Biochemist: The target is a YpoC family protein from Bacillus: MRNIQVSAAFANHLFYKESDVIKIKEELSIEDVSSVPFLFDIVHSHGISLEIKPWESRRESVKQIILVWTVKREEISILHKQRNKEKIMKEMPSAIALYINLLFWVNGQPVTSLVNLKSDLEELTWKPVNLAERLSFIMKRPYLYHSFVQLSELFTEMEKMFEKVKIKEKL

The starting nanobody, numbered sequentially along its chain, is: EVQLVESGGGLVQAGGSLRLFCAASGFTFESFAFAWLRQAPGKRREWVALITPGGTTLYADSVKDRFTISRDNAKNTVSLQMNSLKPEDTAIYFCARFFGLPNYLWGQGTQVTVSS

Here is the predicted structure of the unmutated complex.
Amino acid sequence: MRNIQVSAAFANHLFYKESDVIKIKEELSIEDVSSVPFLFDIVHSHGISLEIKPWESRRESVKQIILVWTVKREEISILHKQRNKEKIMKEMPSAIALYINLLFWVNGQPVTSLVNLKSDLEELTWKPVNLAERLSFIMKRPYLYHSFVQLSELFTEMEKMFEKVKIKEKL
Amino acid sequence: EVQLVESGGGLVQAGGSLRLFCAASGFTFESFAFAWLRQAPGKRREWVALITPGGTTLYADSVKDRFTISRDNAKNTVSLQMNSLKPEDTAIYFCARFFGLPNYLWGQGTQVTVSS
């Protein structure tokens, strides 16, 4: 176990306060992102060597993200049926982080900052239409059922887009 | 006291069928997703099938249309029906409570051997 302080680049009201500390295991897995948003990206930003960089092993990392998302989608769907807003607000940030990781990793790069996310999203080659506006809405009102539906659509769109990426970039 | 116990493995001829079972105890079964994984000799453990609490299923491409994962919340069991078995399916099969890889809660595994 090793402690890493989250830098200002990853400070965001959904995910981390500046000064937050994350605890990292000796062996990291992509599923750990569900409890530690942007885990691989943060570790990389500190110059710590990763055995596997998810943005460089995209076929496997994308597959693992989709498996985790399938479970989280079902959990959040149940919480909406129960009208459990408190737990929705606890689970939606990790699902949003998982989507942002999917988005950047499909584009072959880590998340380096959340501060200028809108402008960084505009520079991505592979992205859904109107991504910045749609993601901004979801991040502003994560408790809404509509935000969950929109997030689910964004995941589906990136999964389909990754099939094209695999062909065009010969993955 | 949390446990997953696999059973139903054995020796079968190519083209045959087996049904694996996973008995779960010590936790609220219905709240979790479950997966089957397998490890062939000299290979890394690989994901085979997943079932969510709501019954959504996913399969590895290598077993799609031949294997079926199911769950029985009343009996706290997960099953894997394996049809049209091939020698390549020979492996130790593990049941896992899914909440991320690798640190899943795992059973001890059940051996499946498919002869030519």
């Amino acid at each position: 176990m090793r402690n890493i302080q989250v830098s200002a680049a990853f400070a965001n009201h959904l995910f981390y306060k500046e000064s937050d500390v994350i605890k990292i295991k000796e062996e990291l897995s992509i599923e750990d992102v569900s409890s530690v948003p942007f885990l691989f990206d943060i570790v990389h930003s500190h110059g710590i060597s990763l055995e596997i960089k998810p943005w460089e092993s995209r076929r496997e990392s994308v597959k693992q993200i989709i498996l985790v998302w399938t479970v989280k989608r079902e959990e959040i769907s149940i919480l909406h049926k129960q009208r459990n807003k408190e737990k929705i607000m606890k689970e939606m940030p990790s699902a949003i982080a998982l989507y942002i990781n999917l988005l950047f990793w499909v584009n072959g790069q880590p998340v380096t900052s959340l501060v200028n996310l809108k402008s960084d999203l505009e520079e991505l080659t592979w992205k859904p239409v109107n991504l910045a506006e749609r993601l901004s809405f979801i991040m502003k009102r994560p408790y809404l059922y509509h935000s969950f539906v929109q997030l689910s659509e964004l995941f589906t769109e990136m999964e389909k887009m990754f099939e094209k990426v695999k062909i065009k970039e010969k993955l | 006291e949390v446990q997953l116990v696999e059973s139903g493995g054995g020796l079968v001829q190519a083209g045959g069928s087996l049904r694996l079972f996973c008995a779960a105890s010590g936790f609220t079964f219905e709240s979790f997703a479950f997966a089957w994984l397998r490890q062939a000799p000299g290979k890394r453990r690989e994901w085979v099938a997943l079932i969510t609490p709501g019954g959504t299923t996913l399969y590895a491409d290598s077993v799609k249309d031949r294997f079926t994962i199911s769950r029985d919340n009343a009996k706290n069991t997960v099953s894997l029906q394996m049809n049209s078995l091939k020698p390549e399916d020979t492996a130790i099969y593990f049941c896992a409570r899914f909440f991320g890889l690798p640190n899943y809660l795992w059973g001890q595994g059940t051996q499946v051997t498919v002869s030519s």

Structural biologist: Every structure and change in binding we discuss is predicted, not measured.

Biochemist: What does Thr56Asn + Phe98Ile, in the binder's CDR2 and CDR3, do?

Structural biologist: It is expected to hurt, so the starting design remains our reference. Neither version is placed reliably on the target, which leaves no contacts to explain why.

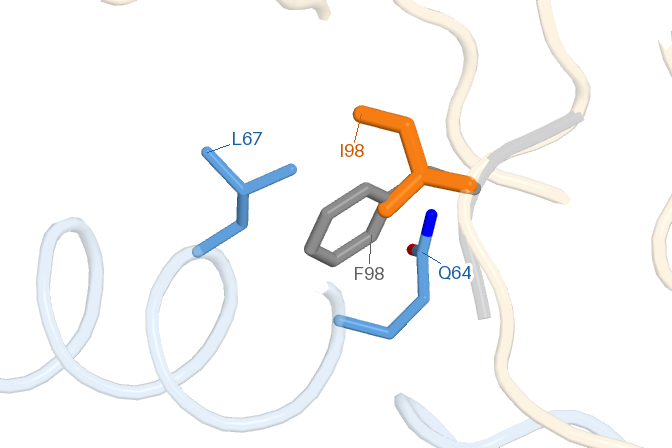
Phe98Ile near target Gln64 and Leu67, with the old binder laid onto the new pose, the old side chain gray, the new one orange and target residues blue. These views use one predicted model apiece and draw its polar contacts as dashes; only those that persist from model to model count as bonds in the text.

Biochemist: And Gly54Val + Leu101Ile, in the same two loops?

Structural biologist: That variant is less likely to bind, by the model. Both changes put branching next to the backbone, but with the pose still uncertain I can't assign a cause.

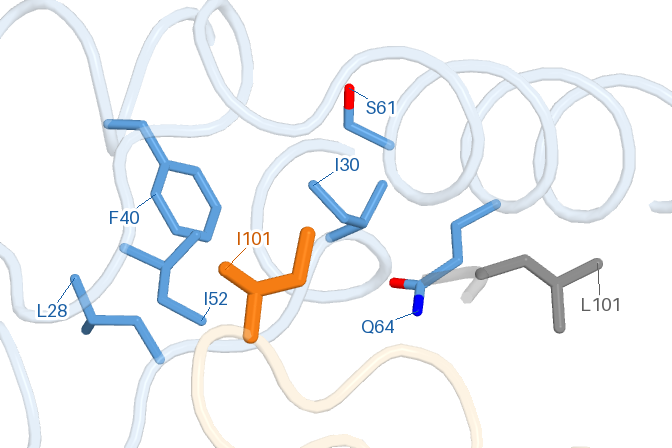
Leu101Ile, with the old binder overlaid on the new pose, near target residues including Leu28, Ile30 and Phe40.

Biochemist: What about Phe98Gln + Leu101Ile, both in CDR3?

Structural biologist: The modelled interface deteriorates. An aromatic ring becomes a polar amide and leucine becomes its isomer, again without a dependable pose to interpret.

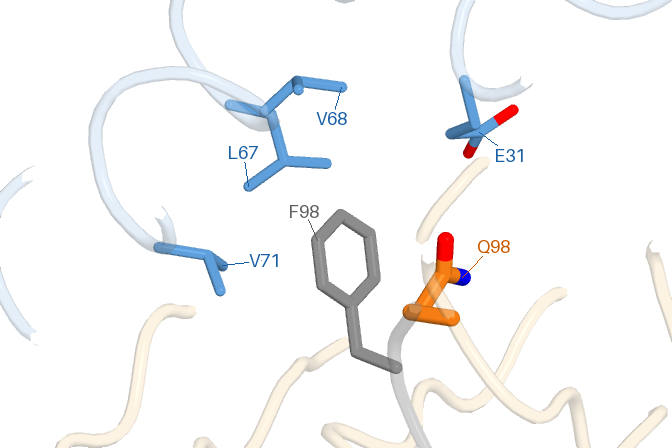
Phe98Gln beside target Glu31, Leu67, Val68 and Val71.

Biochemist: Gly54Tyr + Leu58Trp puts two aromatics into CDR2. How does that fare?

Structural biologist: The pair is expected to hurt. The added rings bring no well-defined binding arrangement, and the reference stays.

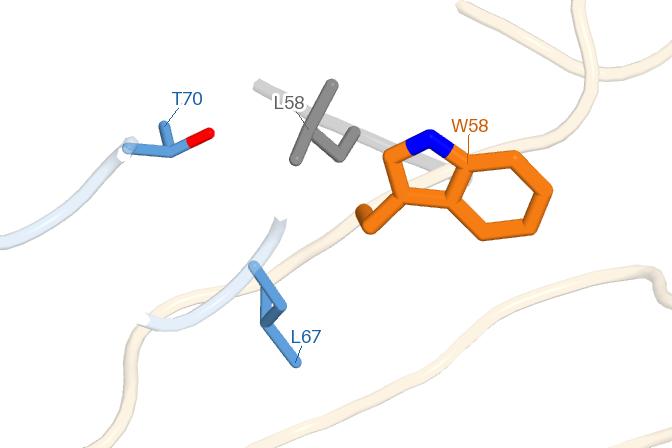
Leu58Trp beside target Leu67 and Thr70.

Biochemist: And Phe34Met + Leu101Ser, in CDR1 and CDR3?

Structural biologist: Predicted binding is about the same. The model still can't settle where the nanobody sits, and the variant is set aside.

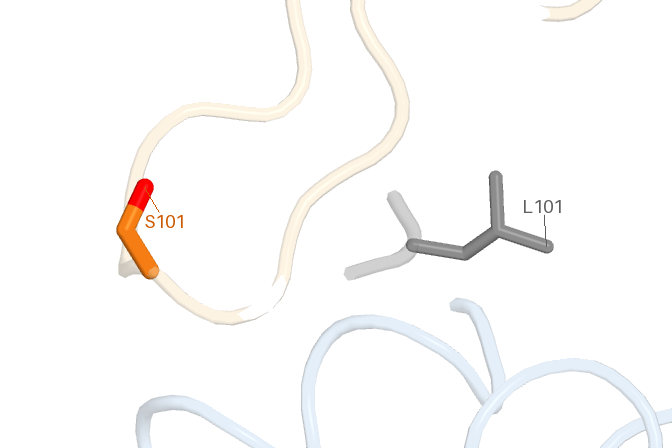
Leu101Ser, with the old binder overlaid on the new pose and no target residue near enough to draw.

Biochemist: What happens with Leu58Arg + Leu101Ser?

Structural biologist: The modelled interface improves greatly, and this becomes the reference. There is now a reliable pose. Binder Arg58 lies against target Leu67 and Thr70 and forms a salt bridge with Glu159, while binder Ser101 hydrogen-bonds to target Asp32. Arginine suits such a spot, having a greasy stem for packing and a positive tip for the carboxylate. Since Ser101 brings no gain alongside Met34, I suspect Arg58 matters, but neither change is tested alone.

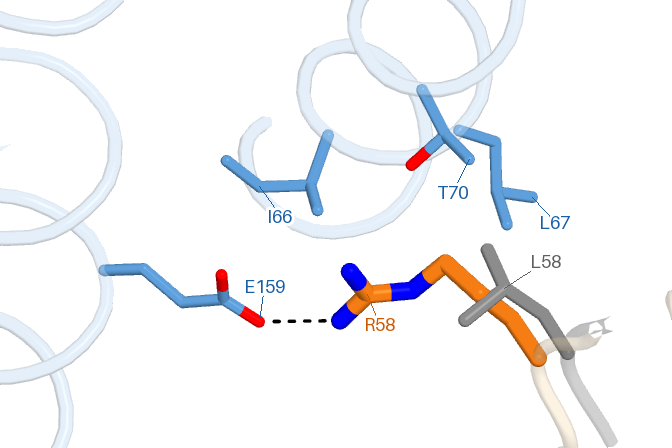
Leu58Arg among target Ile66, Leu67, Thr70 and Glu159.

Biochemist: From there, what does Phe99Gly + Asn103Arg do in CDR3?

Structural biologist: It is expected to hurt and isn't kept. Binder position 99 loses its faint contact with target Glu75. Arg103, unlike the asparagine, reaches the target, pairing with Glu75 but also approaching the positive Lys72. The pose shifts, and binder Phe98 comes off target Glu31 and Val68. In the framework, Arg44 gains a hydrogen bond and Asp61 a salt bridge, though Glu46 nears the target's like-charged Glu60. Repulsion and lost packing may outweigh the gains.

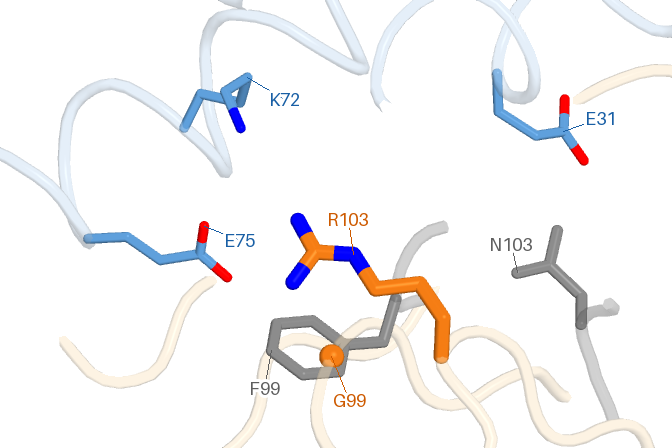
Phe99Gly + Asn103Arg with target Glu31, Lys72 and Glu75.

Biochemist: And Thr52Pro alone, in CDR2?

Structural biologist: That is far less likely to bind, by the model. In the reference, Thr52 rests against target Glu74 and hydrogen-bonds to it; with proline, the whole pose becomes uncertain. Proline has no hydroxyl and restricts the backbone, so it probably removes that bond and may distort the loop.

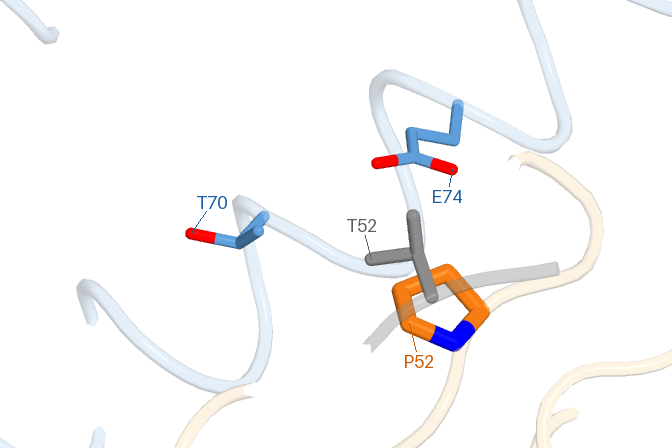
Thr52Pro near target Thr70 and Glu74.

Biochemist: How about Thr57Ile + Pro102Gly, in CDR2 and CDR3?

Structural biologist: Together they are expected to help, and both enter the reference. Position 57 has no lasting target contact either way, while Gly102 just brushes target Glu31 and Ser34, which the proline doesn't. Nearby, binder Thr56 now meets target Thr70, and the backbone of binder Gly100 hydrogen-bonds to target Ser34 and Glu75. A more flexible CDR3 may settle better, though the two changes can't be separated.

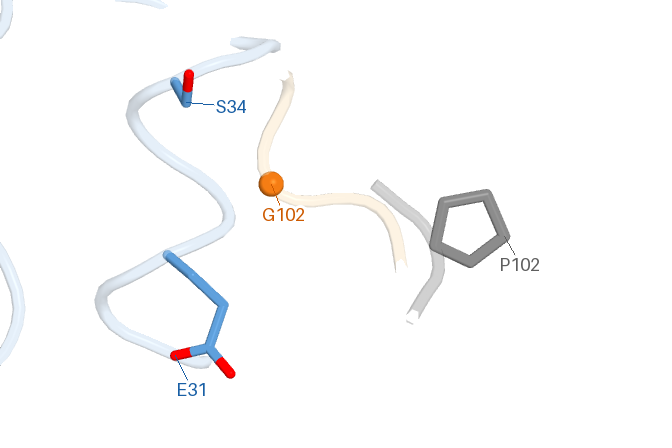
Pro102Gly near target Glu31 and Ser34, with the old binder overlaid on the new pose.

Biochemist: What of Ala33Gly + Leu50Thr, in CDR1 and CDR2?

Structural biologist: The modelled interface deteriorates sharply, leaving no trustworthy pose. In the reference, Ala33 touches target Val71, and Leu50 covers target Leu67, Thr70 and Val71. Removing a methyl group and substituting a smaller, polar side chain probably uncovers this largely hydrophobic helical patch. Either change, or both, could be responsible.

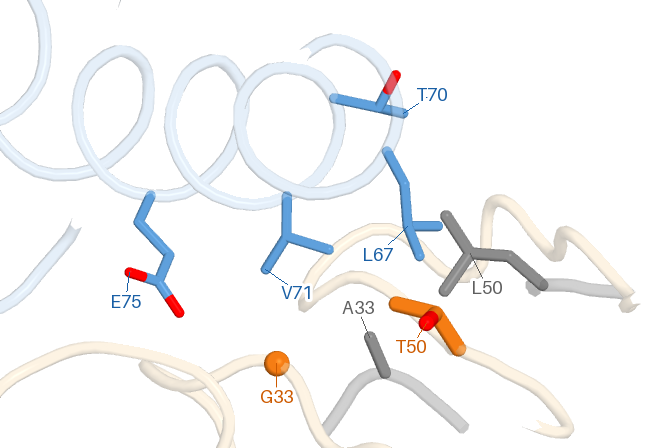
Ala33Gly + Leu50Thr with target Leu67, Thr70, Val71 and Glu75.

Biochemist: What does Gly54Phe do?

Structural biologist: Predicted binding hardly moves, so glycine stays. The backbone hydrogen bond to target Glu74 survives, and the ring adds packing against Glu74 and Ile78. There seems to be room for bulk here, but little reward.

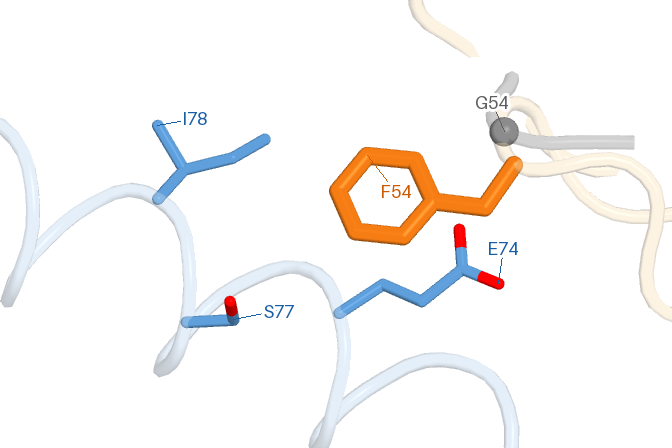
Gly54Phe beside target Glu74, Ser77 and Ile78.

Biochemist: And Glu30Ser, in CDR1?

Structural biologist: It is expected to make little difference and isn't adopted. Neither side chain engages the target consistently, which may be why the charge is dispensable.

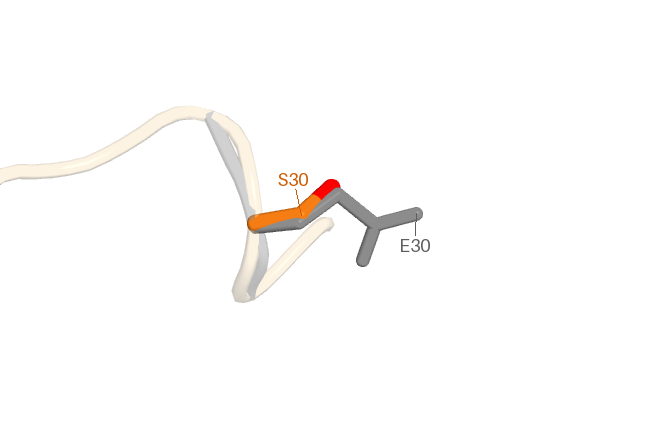
Glu30Ser, with no target residue close enough to show.

Biochemist: How does Tyr104Ala, in CDR3, compare?

Structural biologist: It is about as likely to bind, by the model, and the reference keeps its tyrosine. Alanine gives up the ring's packing against target Glu31, and binder Thr56 leaves target Thr70. Those contacts apparently contribute little.

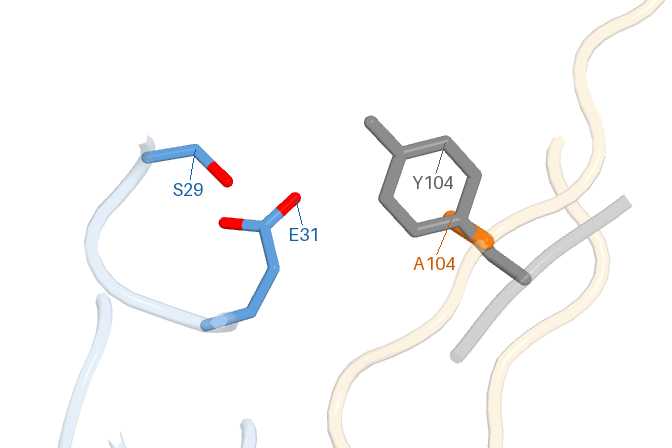
Tyr104Ala near target Ser29 and Glu31.

Biochemist: What about Thr52Ser?

Structural biologist: The modelled interface deteriorates. Serine still hydrogen-bonds to target Glu74, but binder Arg58 loses its packing against target Thr70. The hydroxyl alone seems insufficient; threonine's methyl group may help hold CDR2 in shape.

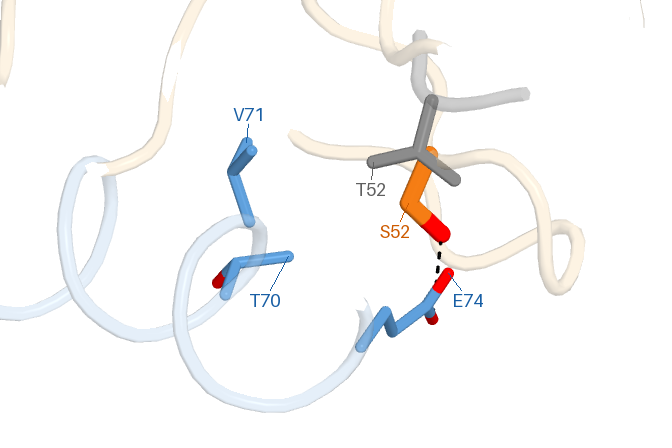
Thr52Ser with target Thr70, Val71 and Glu74.

Biochemist: And Thr52His + Phe98Gln?

Structural biologist: They are expected to hurt badly, and the binder can no longer be placed with confidence. In the reference, Thr52 bonds to target Glu74, while Phe98 sits against target Glu31, Leu67, Val68 and Val71. Histidine may fit poorly, and glutamine is a weak match for a mostly hydrophobic surface, but I can't divide the blame.

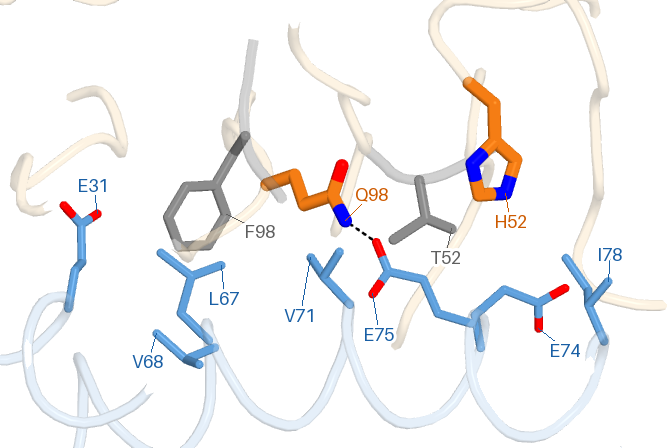
Thr52His + Phe98Gln among target residues including Glu31, Leu67, Val71 and Glu74.

Biochemist: What comes of Arg58Thr + Gly100His?

Structural biologist: That variant is much less likely to bind, by the model. Thr58 still touches target Leu67, but loses arginine's salt bridge to Glu159 and its packing and hydrogen bond with Thr70. Binder Thr56 leaves Thr70 too. His100 trades glycine's backbone bonds to target Ser34 and Glu75 for packing against Glu75 and Glu91 and a hydrogen bond to Glu91. Apparently neither those contacts nor removing a positive charge near target Arg73 repays the combined losses.

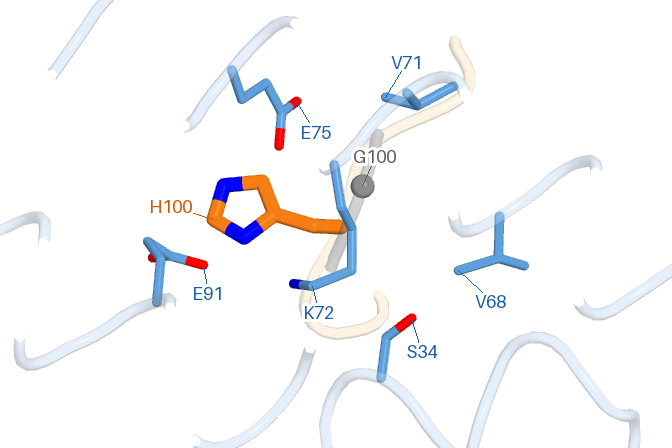
Gly100His among target residues including Ser34, Lys72, Glu75 and Glu91.

Biochemist: And Phe99Thr, in CDR3?

Structural biologist: The modelled interface improves, and Thr99 joins the reference. Both residues only graze target Val71 and Glu75, and binder Thr56 loses its contact with target Thr70, so the contacts don't explain the gain.

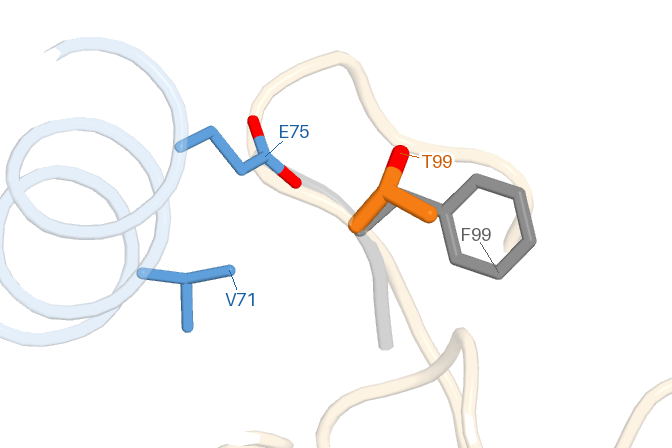
Phe99Thr near target Val71 and Glu75.

Biochemist: How does Gly54Leu + Ser101Asn fare?

Structural biologist: It is expected to hurt, so the reference stands. Leu54 keeps the backbone bond to target Glu74 and adds packing against Glu74 and Ile78. Ser101, which by now hydrogen-bonds to target Glu91, gives way to an asparagine bonding to target Lys72, and the backbones of binder Asn101 and Gly102 bond to target Ser34. Since phenylalanine is tolerated at 54, losing the Glu91 bond may be the cost, though that isn't isolated.

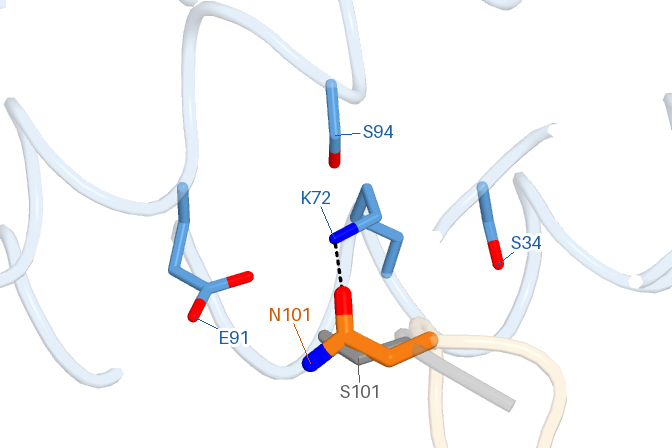
Ser101Asn with target Ser34, Lys72, Glu91 and Ser94.

Biochemist: Which design is best overall?

Structural biologist: The one carrying Thr57Ile + Leu58Arg + Phe99Thr + Leu101Ser + Pro102Gly. It has a confidently predicted interface and, by the model, is far more likely to bind than the start. Its sequence is: EVQLVESGGGLVQAGGSLRLFCAASGFTFESFAFAWLRQAPGKRREWVALITPGGTIRYADSVKDRFTISRDNAKNTVSLQMNSLKPEDTAIYFCARFTGSGNYLWGQGTQVTVSS

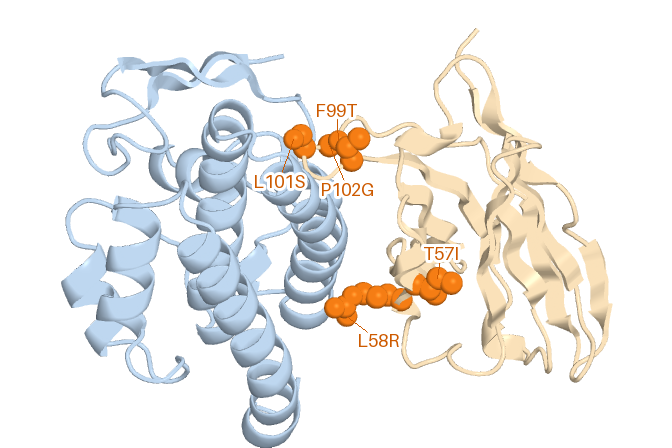
The whole final complex, with the target pale blue, the binder pale orange and side chains that differ from the start as orange spheres.

Biochemist: So what does this target want from a binder?

Structural biologist: The predictions favor hydrophobic cover over the target helix bearing Leu67, Thr70 and Val71, supplied by binder Ala33, Leu50, Phe98 and framework Trp47. Around that patch they favor polar partners: threonine at 52 for target Glu74, and arginine at 58 for target Thr70 and Glu159. Framework Arg45 and Trp106 meet target Glu31, though no variant tests them.

In CDR3 they favor small residues from 99 to 102, with the Gly100 backbone bonding to target Lys72 and Glu75 in the final design, and Ser101 to target Glu91. They disfavor replacing Thr52, even with serine, and, judging from paired changes, thinning the hydrophobic cover, shortening Arg58 or placing a positive charge beside target Lys72. Bulk at 54, the charge at 30 and the ring at 104 appear to add little, so an extra contact need not mean better predicted binding.